Client: The target is a bacterial YbaB/EbfC family DNA-binding protein.

Target sequence: MLNPFKALGDINQMRKSAMEIQKALSGMLFTGRDGNVEVVMNGNQEVIDVRIDNVSNEPAKRALTNVIKQSQQAAAGKLAEISKGMGM

Starting minibinder: SRLERQARRLIRIVKRLRRELRRKWRRIRREFPRDSPEYIGFRAQYLVILDRFNGAIAALEEVIRNGGRIDVGSEASIRFRRARRRLNQ

Consultant: All structures and shifts in binding discussed here are computed, not measured.

Client: We are deciding which designs to keep, so should the binder's Gln45 to Leu variant bind worse than the starting design?

Consultant: Yes, it is predicted to bind worse. Binder Gln45, in helix 2, rests against target Ile11 and hydrogen-bonds to target Arg15. Leucine's side chain cannot make that bond, which may explain the loss, but the variant cannot be placed reliably on the target, so its contacts are unknown. The starting design remains the running best.

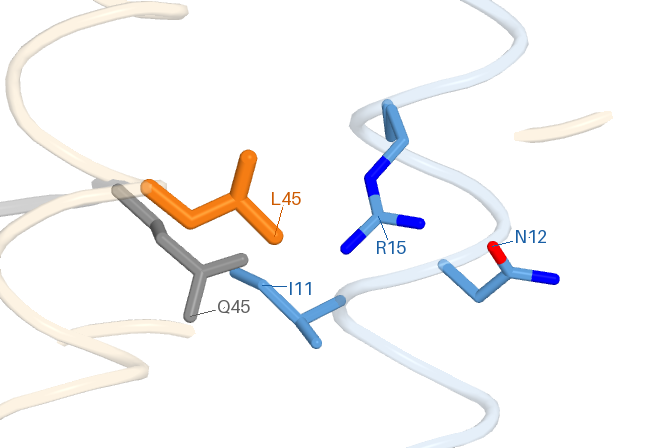
Binder Gln45 to Leu, with the old side chain gray, the new one orange, and target Ile11, Asn12 and Arg15 blue. Dashes in these pictures mark polar contacts in a single prediction; a bond that most other predictions lack is treated as absent in the text.

Client: I'm planning to change Glu31 to Leu. What happens to binding?

Consultant: Predicted binding decreases, so Glu31 stays. Either side chain at this helix 1 position touches target Leu2, so the contacts don't explain the drop. Possibly a charged residue suits this edge of the interface better than a greasy one.

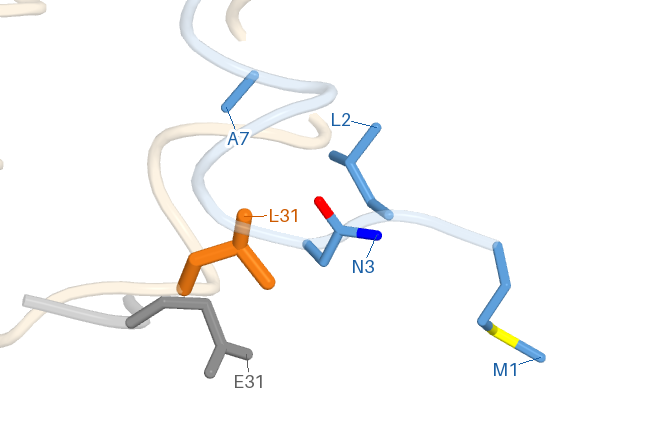
Binder Glu31 to Leu, with target Met1, Leu2, Asn3 and Ala7.

Client: Is the effect of Ala59 to Tyr on affinity positive, negative, or null?

Consultant: Strongly positive in the prediction, and this variant becomes the running best. The alanine, in helix 2, touches target Leu25. Tyrosine instead reaches a target loop, lying against Gly43 and Gln45 and hydrogen-bonding to the Gly43 backbone.

The binder also shifts on the target. Its Leu3 now meets target Met28 and Phe30, and its Gln6 meets target Met28. Meanwhile, binder Gln45 loses its bond to target Arg15, and binder Arg52 draws away from target Ala18 and Gln22. The large ring probably fills space that alanine leaves empty, though the gain may belong partly to the whole new arrangement.

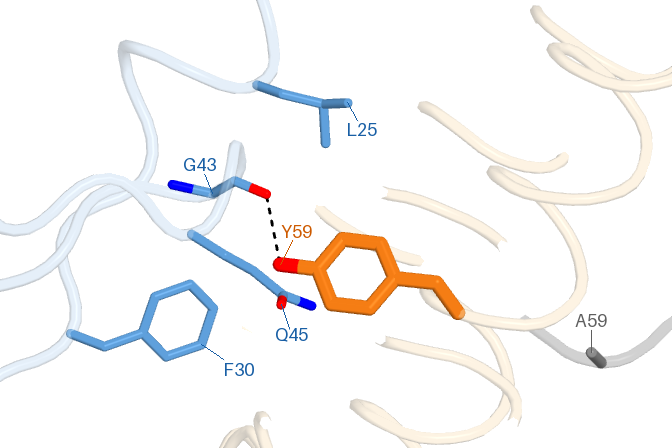
Binder Ala59 to Tyr, with the old binder laid onto the new pose, beside target Leu25, Phe30, Gly43 and Gln45.

Client: Would you expect Gln6 to Arg to destabilise the complex?

Consultant: No, its predicted stability stays about the same. Both residues, in helix 1, lie against target Met28. Arginine adds a hydrogen bond to the backbone of target Gly27, while binder Glu31 loses its packing against target Leu2. An exposed hydrogen bond competes with water and may be worth little. Gln6 is kept.

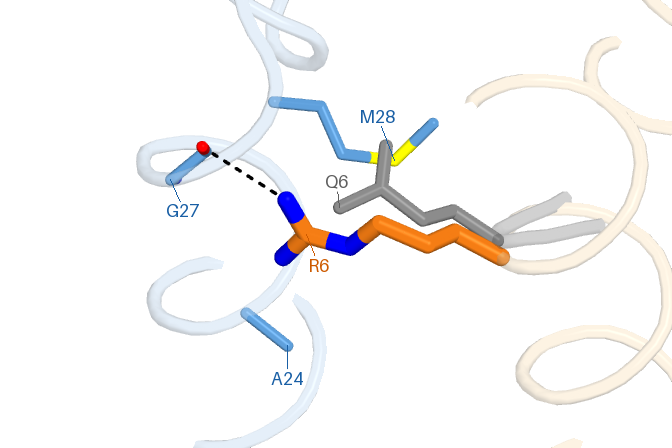
Binder Gln6 to Arg, with target Ala24, Gly27 and Met28.

Client: Does Arg82 to Leu weaken binding?

Consultant: No, modelled binding looks unaffected. The arginine, in helix 3, only grazes target Gln72, whereas leucine settles against target Gln72, Ala76 and Leu79. That seems a good nonpolar match, yet it brings no clear benefit, and the change is not carried forward.

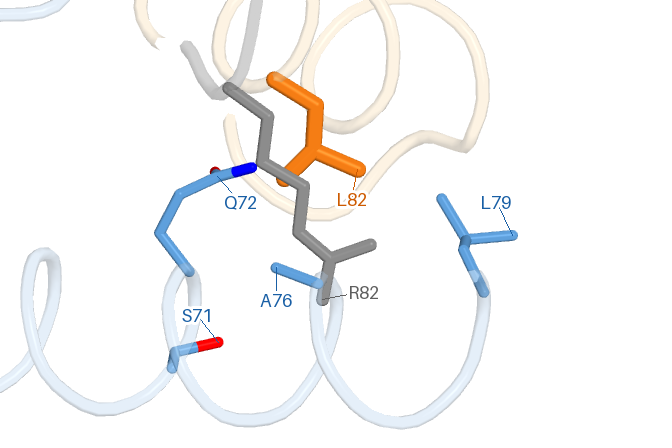
Binder Arg82 to Leu, with target Ser71, Gln72, Ala76 and Leu79.

Client: Is the Phe80 to Leu variant predicted to improve on the running best?

Consultant: No, it is a predicted step backward. In the running best, this helix 3 ring spans target Leu25, Asn44 and Gln45, and leucine keeps only Leu25. Binder Tyr59 and Arg81 also lose hold of target Gln45, including Arg81's hydrogen bond. New contacts from binder Arg52 to target Gln22 and from binder Phe53 to target Ser17 do not compensate. The broad ring seems to help seat its neighbours against the target loop, and Phe80 stays.

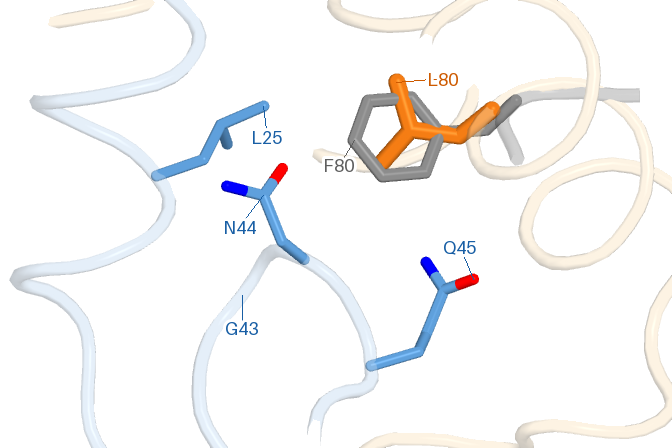
Binder Phe80 to Leu, with target Leu25, Gly43, Asn44 and Gln45.

Client: Should the Arg52 to Tyr variant bind worse than the running best?

Consultant: No, it is expected to bind better. The arginine, in helix 2, only skims target Ala18, Gln22, Leu25 and Asn44. Tyrosine nestles against Ala18, Ile21 and Gln22 on the target helix. A flat, uncharged ring probably suits this largely nonpolar patch better than a flexible, charged chain. The gain comes even though binder Phe80 loses contact with target Gln45 and binder Arg84 loses a hydrogen bond to the target Asn44 backbone. The running best now carries Tyr52 and Tyr59.

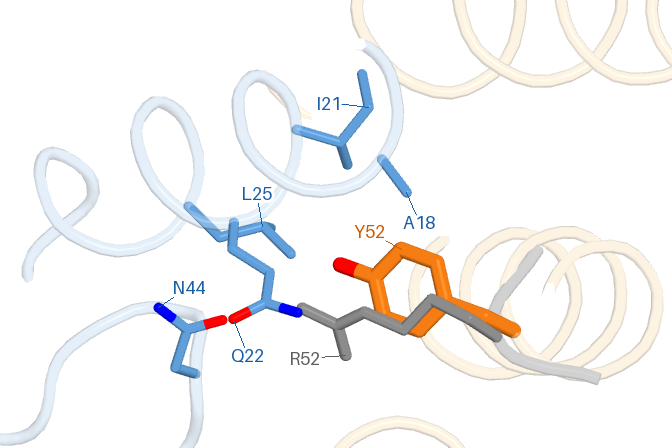
Binder Arg52 to Tyr, with target Ala18, Ile21, Gln22, Leu25 and Asn44.

Client: What happens to binding if I change Arg85 to Tyr?

Consultant: Computed binding stays put. The arginine, in helix 3, brushes target Gln72 and Gln73, while tyrosine sits against both and against Ala76. Binder Arg84 gains contacts with target Gln22 and Glu46, but binder Arg81 leaves target Ile68. As at binder position 82, more contact with this target helix appears to earn little. Arg85 is kept.

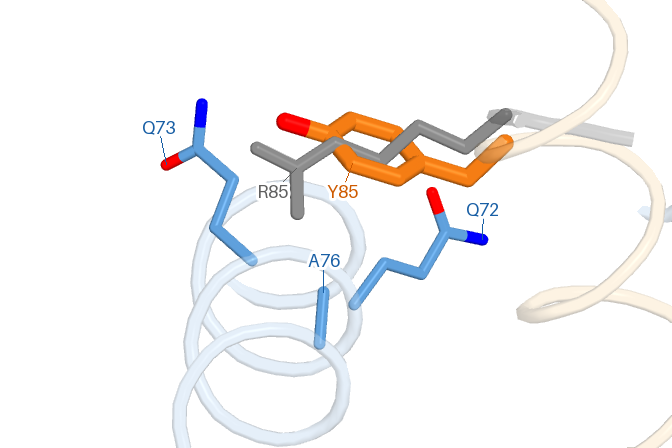
Binder Arg85 to Tyr, with target Gln72, Gln73 and Ala76.

Client: Is the effect of Val63 to Ile positive, negative, or null?

Consultant: Null, by prediction, so Val63 stays. Either residue in this helix 2 position meets target Phe30. Binder Ile70 trades target Gln45 for Met41, binder Arg81 gains a hydrogen bond to target Ser71, and binder Phe80 loses target Asn44. Valine seems already large enough for the target's ring.

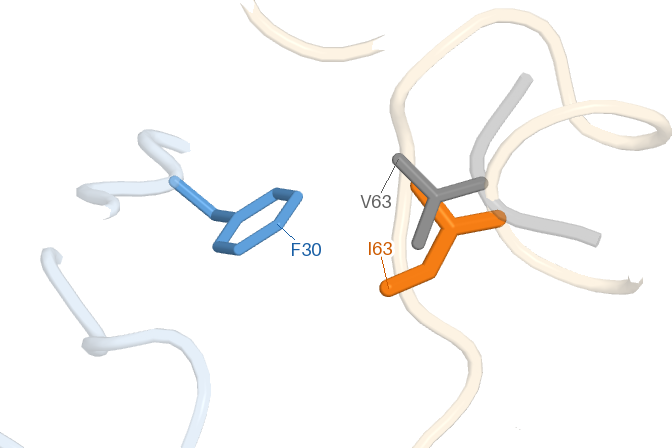
Binder Val63 to Ile, with target Phe30.

Client: Would you expect Arg27 to Gln to destabilise the complex?

Consultant: No, stability is expected to be much the same. The arginine, in helix 1, hardly reaches target Leu2, and glutamine comes only marginally into contact with target Lys6 and Asp10. With so little engagement, the charge probably matters little. The running best is unchanged.

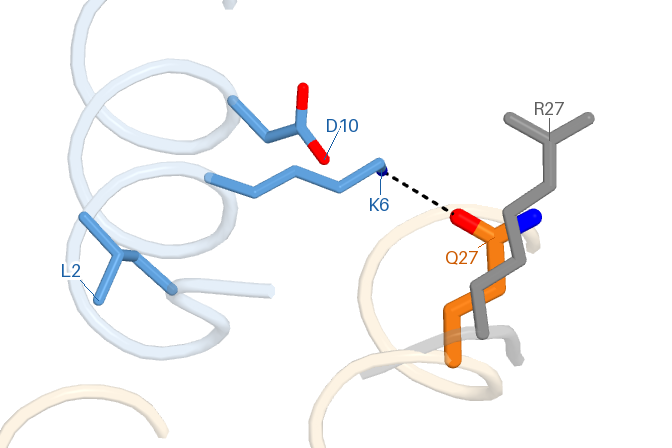
Binder Arg27 to Gln, with target Leu2, Lys6 and Asp10.

Client: Does Leu3 to Lys weaken binding?

Consultant: No, predicted binding holds steady. The leucine, early in helix 1, touches target Met28 and Phe30. Lysine keeps Phe30, gives up Met28 and hydrogen-bonds to the backbone of target Leu29, while binder Leu10 loses target Ala24. Lysine's carbon chain can stand in for some nonpolar packing, and its new bond may offset the rest. Leu3 stays.

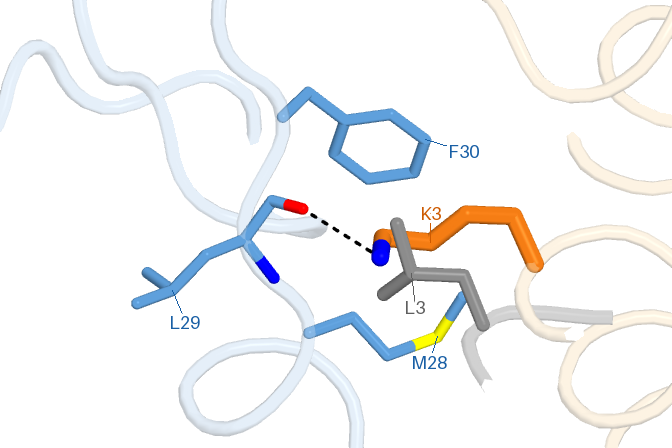
Binder Leu3 to Lys, with target Met28, Leu29 and Phe30.

Client: Is the Tyr59 to Phe variant an improvement on the running best?

Consultant: No, the two are predicted to be roughly equal. Phenylalanine still lies against target Gly43 and Gln45 but lacks the hydroxyl that bonds to the Gly43 backbone. This suggests that the ring, more than that bond, accounts for the earlier gain over alanine. Other contacts rearrange and could compensate, including a new hydrogen bond from binder Tyr52 to the target Gln22 backbone. Tyr59 is kept.

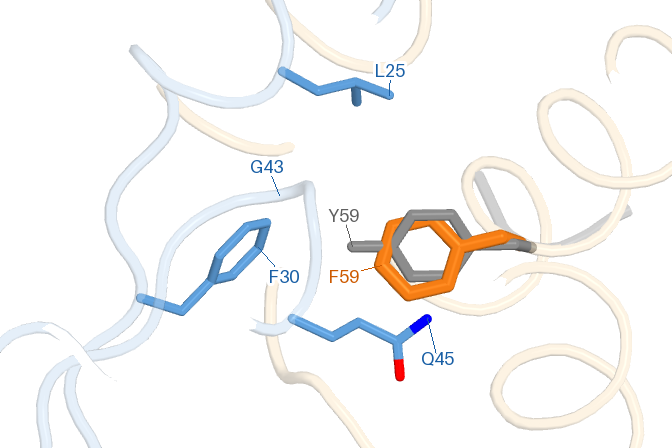
Binder Tyr59 to Phe, with target Leu25, Phe30, Gly43 and Gln45.

Client: Should the Pro37 to Glu variant bind worse than the running best?

Consultant: No, it is modelled as binding about equally. Neither residue, at the start of helix 2, makes lasting contact with the target. Binder Arg81 gains a hydrogen bond to target Ser71, without evident benefit. Pro37 stays.

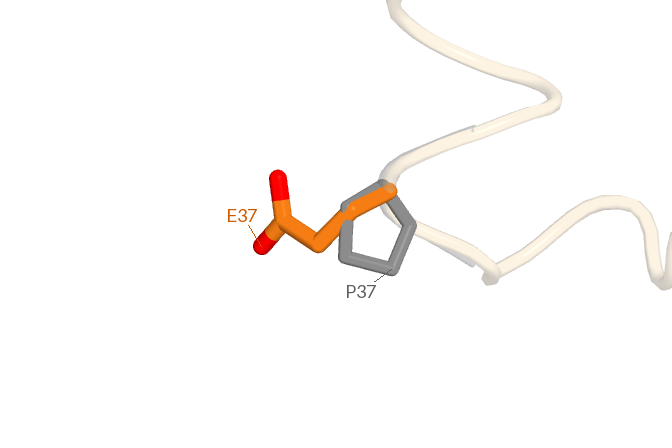
Binder Pro37 to Glu, with the old binder laid onto the new pose and no target residue near enough to draw.

Client: Suppose I change Asp51 to Glu. What happens to binding?

Consultant: Predicted binding stays where it is. The change lengthens a helix 2 side chain while keeping its charge, and neither version engages the target steadily, which likely explains the indifference. Asp51 is kept.

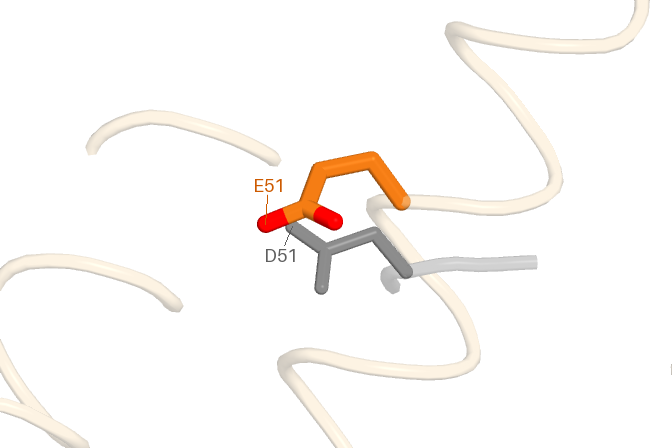
Binder Asp51 to Glu, with no target residue near enough to draw.

Client: Is the effect of Ile70 to Leu on affinity positive, negative, or null?

Consultant: The computed effect is null. This binder loop residue touches target Phe30 and Gln45 either way, and leucine adds target Met41. Binder Arg81 gains a bond to target Ser71, while binder Phe80 loses target Asn44. The site seems to accept either nonpolar shape, and Ile70 stays.

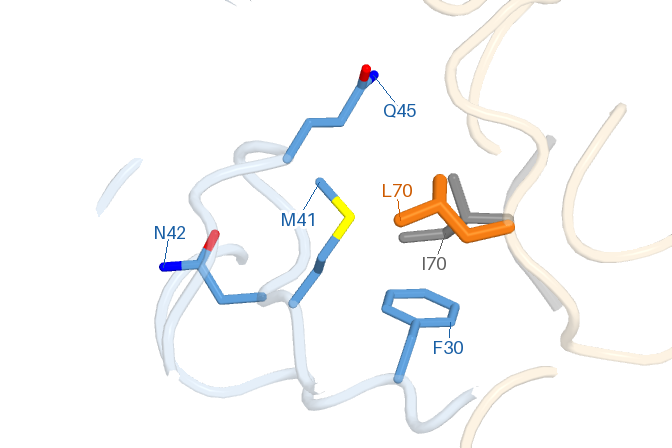
Binder Ile70 to Leu, with target Phe30, Met41, Asn42 and Gln45.

Client: Would you expect Ala7 to Val to destabilise the complex?

Consultant: No, predicted stability is about level. The alanine, in helix 1, scarcely meets target Met28, whereas valine rests on target Met28 and Phe30. Binder Arg81 and Leu87 gain contacts with target Ser71 and Arg15, respectively, but binder Gln6 loses target Met28. Valine may partly be taking over its neighbour's job. Ala7 is kept.

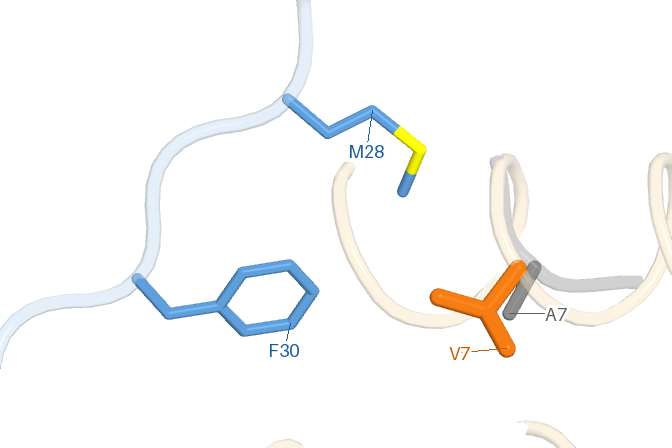
Binder Ala7 to Val, with target Met28 and Phe30.

Client: Which design comes out best overall?

Consultant: The one combining Ala59 to Tyr with Arg52 to Tyr, which is predicted to bind far better than the starting design and has a confidently modelled interface.

Final sequence: SRLERQARRLIRIVKRLRRELRRKWRRIRREFPRDSPEYIGFRAQYLVILDYFNGAIAYLEEVIRNGGRIDVGSEASIRFRRARRRLNQ

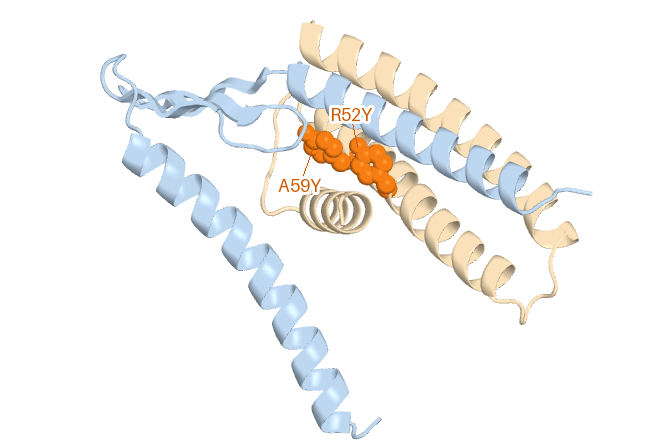
The final complex, with the target pale blue, the binder pale orange, and binder Tyr52 and Tyr59 as orange spheres.

Client: What does this target want from a binder?

Consultant: The predictions favor aromatic rings at three binder positions. Tyrosine or phenylalanine at 59 covers the target loop at Gly43 and Gln45, tyrosine at 52 covers target Ala18, Ile21 and Gln22, and phenylalanine at 80 bridges target Leu25 and Asn44.

Around them, nonpolar binder residues such as Val14, Leu17, Ile28, Phe42, Ile49 and Phe53 line the target helix from Ala7 to Ile21, and binder Lys24 and Arg84 form salt bridges with target Asp10 and Glu46, though no variant tests these positions. Target Phe30 is met by binder positions 3, 63 and 70, which tolerate the alternatives tried.

The predictions argue against leucine in place of binder Glu31, Gln45 or Phe80. They also show little reward for extra packing around target Gln72 and Ala76, or for added backbone hydrogen bonds at target Gly27 and Leu29. What they favor is a ring that fills out a loose fit near the centre of the interface.